# Substitutions in a minibinder against a bacterial PilT domain protein

The starting design is a helical minibinder of 91 residues, modelled with its first helix lying against a bacterial PilT domain protein.

Target: MYLLDTDTLTYLYAGNANVVERLRSVNDPEVGITIITKAEVLRGRIEYLLKANSGLDLLKAQSLLFRTEELLSQLLIVPVSQAASEQFERLRIIPKFRKIGRADLLIASIALSNQATLVTRNLRHFRQIPGVQVVNWVD

Starting design: SESLKEFFLRKKVEALIRETKETAKKYGKDDEKAGKKIADAFKYVAGTNKELTKVLYEVFKQLKKKYGKRYLAKALKKVEEDPEYRAVLGL

Structure prediction before any mutation:
């Protein structure tokens, strides 16, 4: 199982050659994103829509939200399972992980519970968490 | 040249087939979660790609015949009763 973060997903749909090549070479049929990554993407679209200051920006934000919803419907979305919830509770009380953001701890917990490889450019944060497998497809 | 939409749809179908085979082999297990995944996948695939809908349907028929799981039977019955899926499948 491969789980793309928001940044990698952005590079993929922008047509980045490295990300596209790596994606097409994956033998595992389970390639997608976490529900946390879905929530992050939608939050950005909703914030853009609700903060739009002109009719033109409002129409752009609406169009982007509709296209984003269609795109997300095409992806495997991996939820927070009971096992991932237990991993998150275990990790969040460890003092050295307090500087890792809540979203990243949740993503790591989902990856651990599914034995998934996380595709990200943020190797520094995720390498601190024991057992998390990470790769960078961008660089 | 396969689009990213077609690529991810194919990956979802492959993953669902693999999960269904693994679940169908489990002794005495009837997985309601797998049944819901199947129903959701048919809804999405039938609206997007007619050929993959046919492939998915034939695979589930063969798995139902081989393993006799209740979640497979429920999913197939729901597909076979829906006018939209019947039109796609030629039923």

Binder residues L4, F7 and F8 cover a largely hydrophobic patch formed by target L12, Y13, L23, R24 and L75, while binder E2 pairs with target R24. Further along, binder K11 and K12 hydrogen-bond to the target's backbone, and binder R18 forms salt bridges with target D28 and E30.

Structures and outcomes alike come from computational prediction, with nothing measured in a laboratory. Each step makes one substitution in the reference, the best design so far.

## Step 1

Q: What does L to F at position 4, in the binder's first helix, do?

A: Predicted affinity falls. L4 rests against target L12 and Y13, whereas the F4 variant has no reliable placement. A rigid ring may fit here less well than branched leucine.

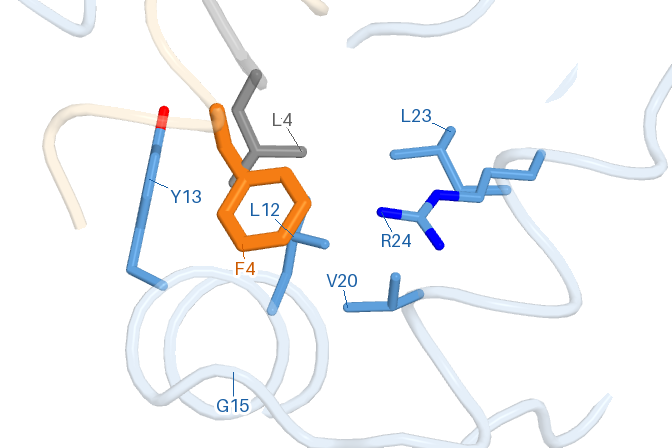
L to F at position 4, with the old side chain gray, the new one orange and target residues, including L12 and Y13, blue. These views use one predicted model apiece and draw its polar contacts as dashes; some don't hold up in repeat predictions, and the text doesn't count them.

## Step 2

Q: How does F to D at position 7, one turn along, fare?

A: It is predicted to weaken binding. F7 lies against target L23 and R24; with D7, the binding geometry is uncertain. Aspartate could in principle pair with arginine, but nonpolar coverage seems to matter more.

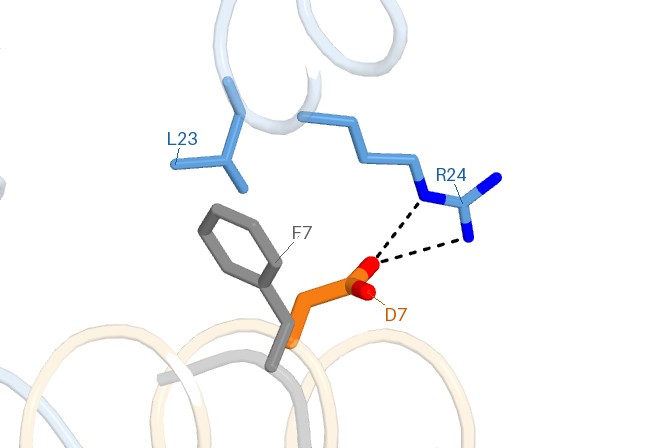
F to D at position 7, beside target L23 and R24.

## Step 3

Q: What follows from E to H at position 2, in the binder's opening loop?

A: The predicted effect is negative. E2 makes a salt bridge and a backbone hydrogen bond with target R24. The H2 variant cannot be placed confidently, plausibly because histidine lacks the complementary negative charge.

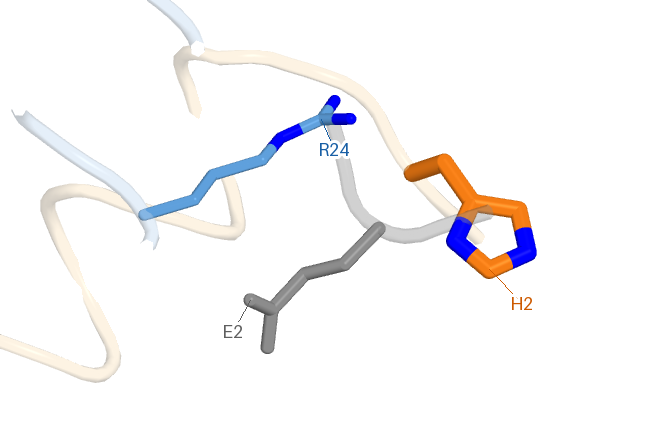
E to H at position 2, beside target R24.

## Step 4

Q: What about F to V at position 8, in the first helix?

A: Predicted affinity falls sharply. F8 sits among target L12, L23 and L75, and no dependable arrangement emerges with V8. Valine is hydrophobic too, but probably too short to span these leucines.

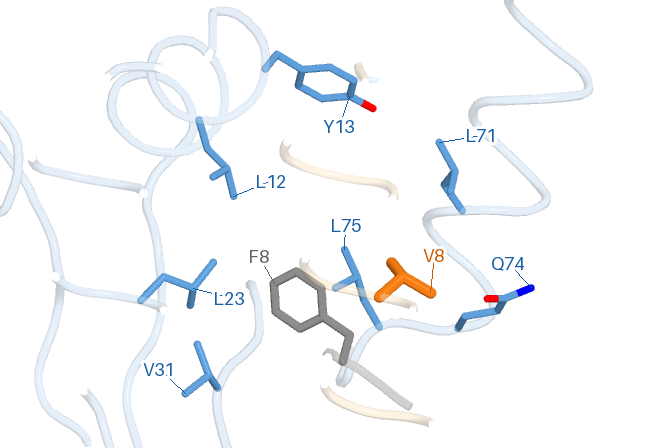
F to V at position 8, near target L12, L23 and L75.

## Step 5

Q: How does L to W at position 4 compare with the reference?

A: It is predicted to destabilize the complex. Leucine's fit against target L12 and Y13 gives way to an uncertain pose. Together with step 1, this suggests limited room for aromatic rings. The starting design remains the reference.

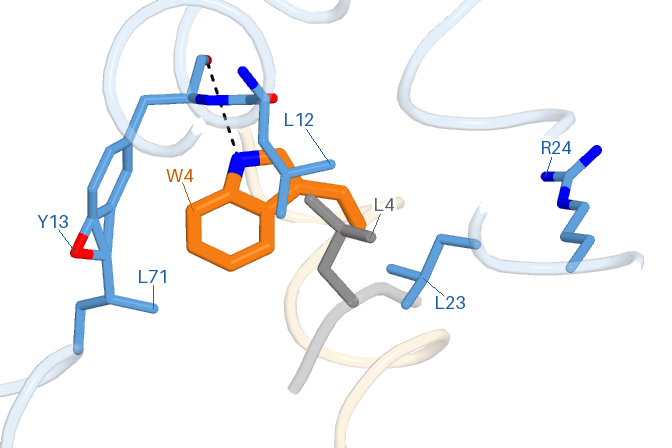
L to W at position 4, near target L12 and Y13.

## Step 6

Q: What happens with E to L at position 19, further along the first helix?

A: Predicted affinity rises sharply, and this variant becomes the reference. E19 has no steady partner, while L19 just brushes target E30. Binder Y44 gains contact with target L76 and V78. Binder K12 also reaches target L76, though it loses its hydrogen bond to the target Q74 backbone.

Leucine's own contact is small, so the benefit may come from removing a negative charge near target E30 and letting the second helix settle.

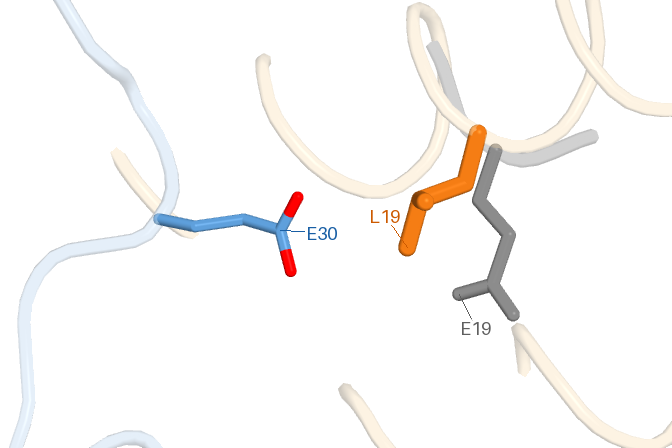
E to L at position 19, beside target E30.

## Step 7

Q: What is the effect of Y to N at position 44, in the second helix?

A: It is predicted to weaken binding greatly. Y44 hydrogen-bonds to target E30 and covers target L76, V78 and P79; N44 only grazes target I77 and P79. Binder E14 also leaves target P29. New hydrogen bonds from binder K12 and N49 to the target S73 backbone apparently cannot replace the ring's broad contact.

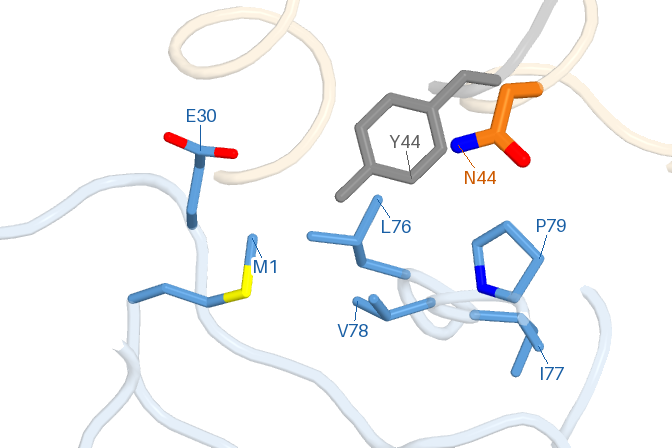
Y to N at position 44, near target E30, L76, V78 and P79.

## Step 8

Q: Where does F to Q at position 8 lead?

A: The predicted effect is strongly negative. The ring's contacts with target L12, L23 and L75 give way to a complex with no trustworthy pose. Polar glutamine, like small valine, seems a poor match for this leucine cluster.

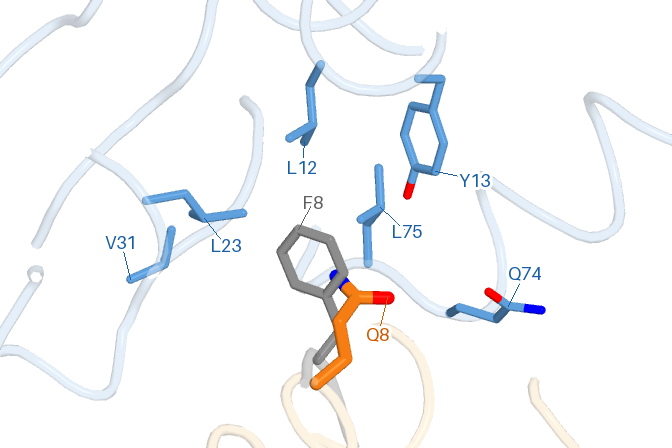
F to Q at position 8, laid onto the earlier design's pose, near target L12, L23 and L75.

## Step 9

Q: How does the design respond to V to E at position 45, in the second helix?

A: Predicted affinity falls steeply. V45 lightly touches target L76, whereas E45 puts a negative charge close to target E30. Binder Y44 loses target V78 and P79, and binder E14 loses target P29. Repulsion probably unsettles this region, consistent with step 6.

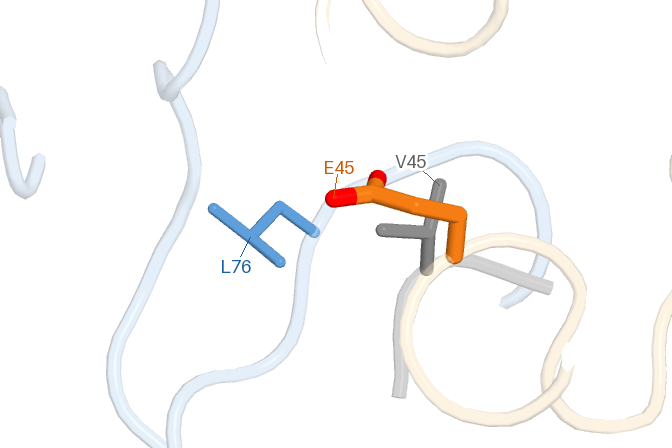
V to E at position 45, beside target L76.

## Step 10

Q: What comes of A to H at position 15, in the first helix?

A: The substitution is predicted to destabilize the complex. A15 nestles against target P29. H15 meets target E30 and L76 instead, and binder Y44 loses target V78 and P79, suggesting that the larger side chain crowds the tyrosine's site.

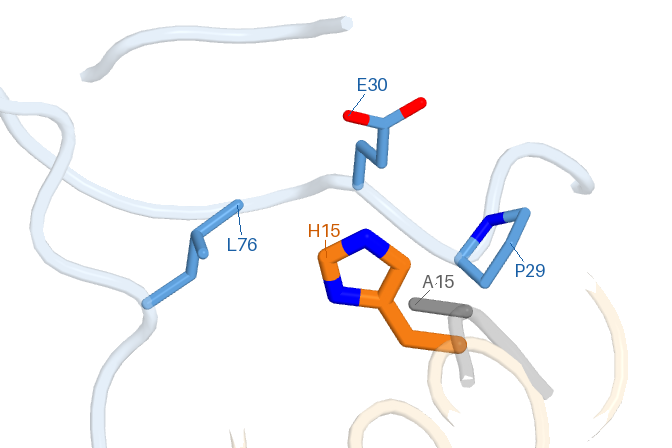
A to H at position 15, near target P29, E30 and L76.

## Step 11

Q: What does T to I at position 53, in the third helix, do?

A: Predicted affinity is about the same, so T53 stays. Neither side chain makes steady contact with the target, so the added hydrophobic surface presumably has nothing there to cover.

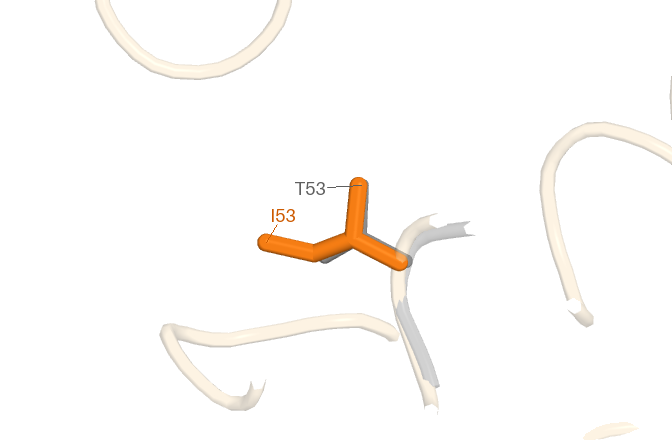
T to I at position 53, with no target residue close enough to draw.

## Step 12

Q: And L to Q at position 52, next door?

A: It is predicted to strengthen binding and is carried forward with L19. L52 has no lasting target contact, but Q52 lies against target Q74 and hydrogen-bonds to its backbone. Binder N49 gains a hydrogen bond to target E70, and binder K12 gains one to the target S73 backbone while leaving target L76. The amide, able to bond where leucine cannot, appears to support a small polar network.

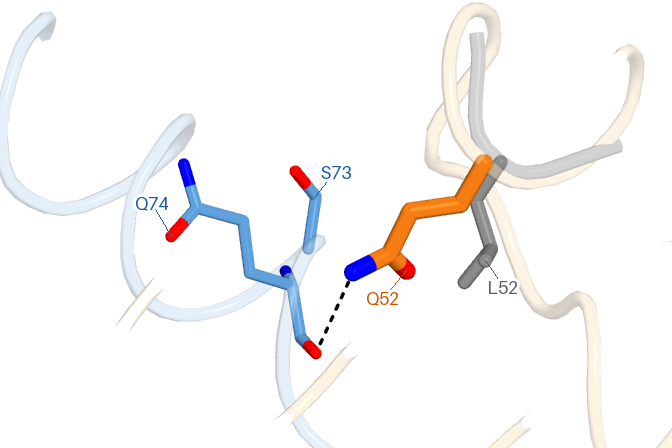
L to Q at position 52, beside target S73 and Q74.

## Step 13

Q: How does K to R at position 5, in the first helix, fare?

A: The predicted effect is neutral, and K5 is kept. Both long, positive side chains lean on target Q74 and seem interchangeable here.

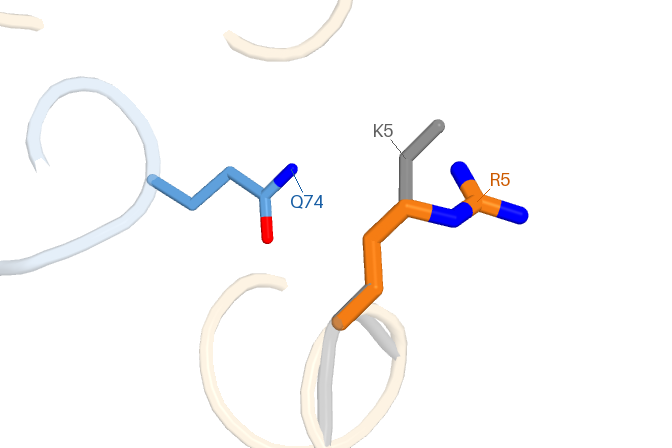
K to R at position 5, beside target Q74.

## Step 14

Q: What happens with A to K at position 15?

A: Predicted affinity falls. K15 exchanges alanine's contact with target P29 for a salt bridge with target E30, and binder K11 gains a bond to the target D28 backbone. However, binder R18 loses its salt bridge with target D28, binder K12 its bond to the target L75 backbone, and binder F7 its contact with target R24. As with histidine, extra bulk seems to disturb the surrounding interface.

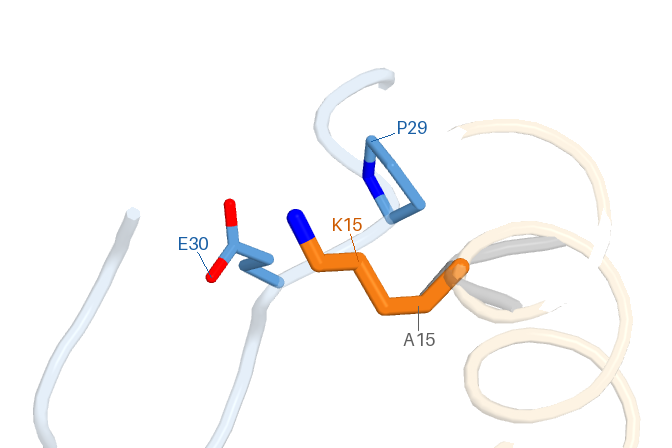
A to K at position 15, beside target P29 and E30.

## Step 15

Q: What about N to T at position 49, in the loop before the third helix?

A: The predicted effect is negative. N49 hydrogen-bonds to target E70 and S73; T49 still touches the serine but makes neither bond. Binder K12 trades its bond to the target S73 backbone for contact with target L76. Threonine's hydroxyl may lack the amide's reach.

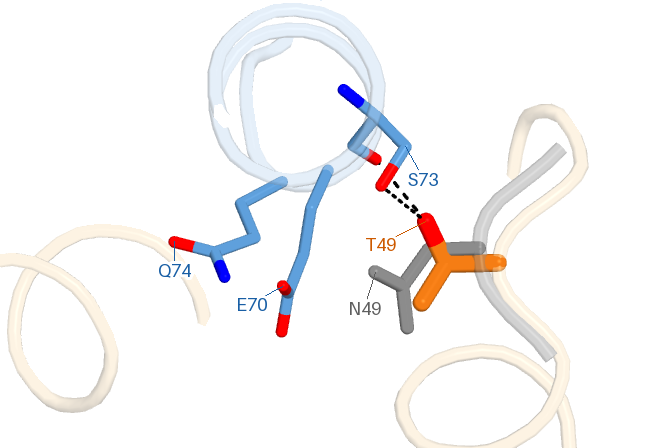
N to T at position 49, near target E70, S73 and Q74.

## Step 16

Q: What does N to L at position 49 bring?

A: It is predicted to weaken binding. L49 rests on target S73 and Q74 without asparagine's hydrogen bonds, and binder K12 shifts as in step 15. Leucine is roughly similar in shape, which points to the amide as the useful feature.

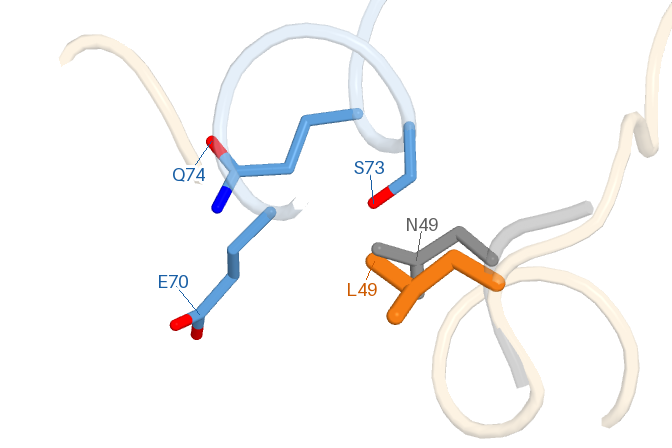
N to L at position 49, near target E70, S73 and Q74.

## Step 17

Q: What follows from E to K at position 14, a charge reversal in the first helix?

A: Predicted affinity holds about level, and E14 stays. Either residue touches target P29, suggesting that charge matters little here. Binder K11 gains a bond to the target D28 backbone without evident benefit.

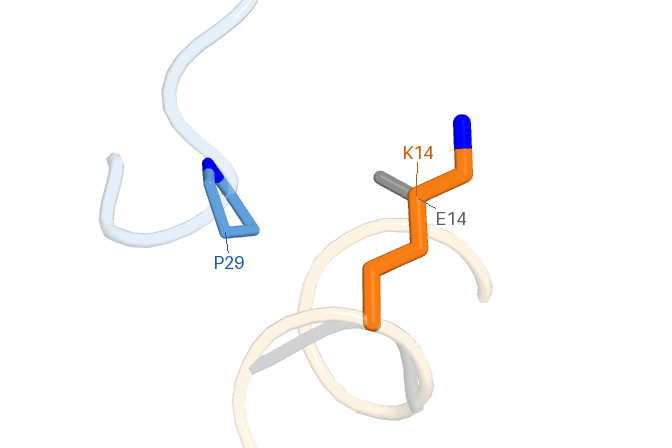
E to K at position 14, beside target P29.

## Step 18

Q: How does E to D at position 2 compare with the reference?

A: Predicted binding is essentially unchanged, so E2 remains. D2 keeps both the salt bridge and the backbone hydrogen bond with target R24. Set beside step 3, this suggests that charge matters more than length.

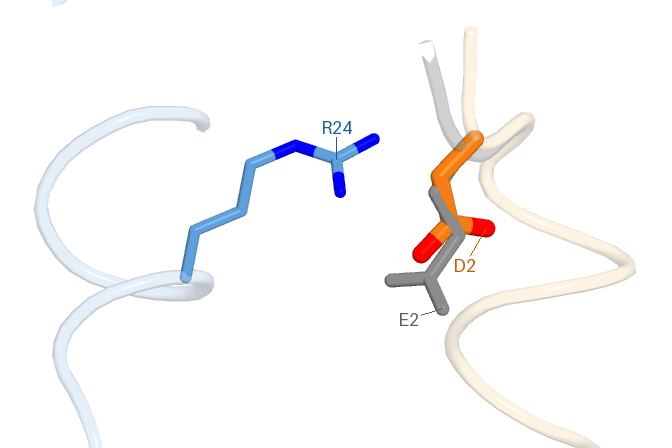
E to D at position 2, beside target R24.

## Step 19

Q: What is the effect of K to S at position 5?

A: The complex is predicted to be about as stable, and K5 is retained. Serine only skims target Q74, so lysine's fuller contact probably contributes little.

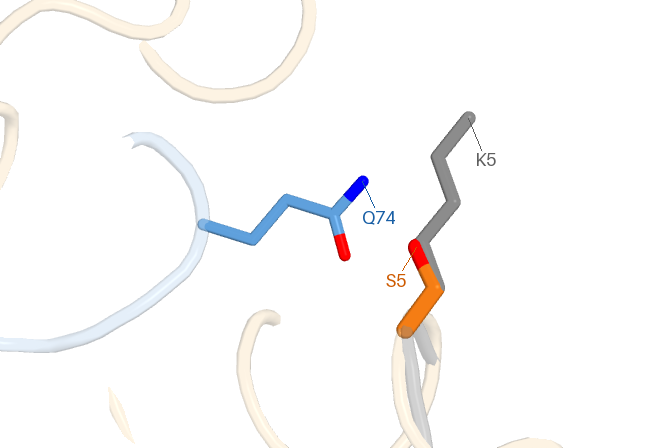
K to S at position 5, beside target Q74.

## The best design and what the target favors

The best design is the reference from step 12, combining E to L at position 19 with L to Q at position 52. Its interface is modelled confidently, and its predicted binding is far stronger than that of the starting design.

Final design: SESLKEFFLRKKVEALIRLTKETAKKYGKDDEKAGKKIADAFKYVAGTNKEQTKVLYEVFKQLKKKYGKRYLAKALKKVEEDPEYRAVLGL

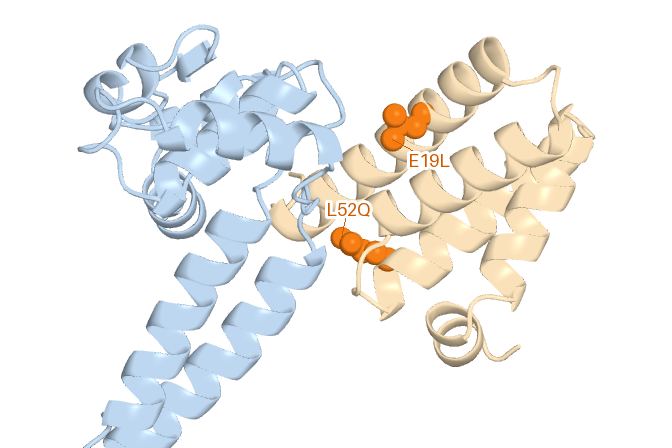
The final complex, with the target pale blue, the binder pale orange and the side chains that differ from the start as orange spheres.

The predictions favor a fitted hydrophobic face on the binder's first helix, with leucine at 4 and phenylalanines at 7 and 8, and an acidic residue at 2 to meet target R24. Binder K11, K12 and R18 supply hydrogen bonds and salt bridges, though no substitution tests them directly.

Near target P29 and E30, the predictions favor small alanine at binder position 15, uncharged residues at 19 and 45, and tyrosine at 44 to cover target L76, V78 and P79. Near target E70, S73 and Q74, they favor the hydrogen-bonding amides of binder N49 and Q52. Binder positions 5, 14 and 53 tolerate the substitutions tried.

The changes to avoid in the binder, according to these predictions, are aromatic rings at 4, small or polar replacements at 7 and 8, loss of the negative charge at 2, bulk at 15, loss of the ring at 44 or the amide at 49, and acidic side chains close to target E30.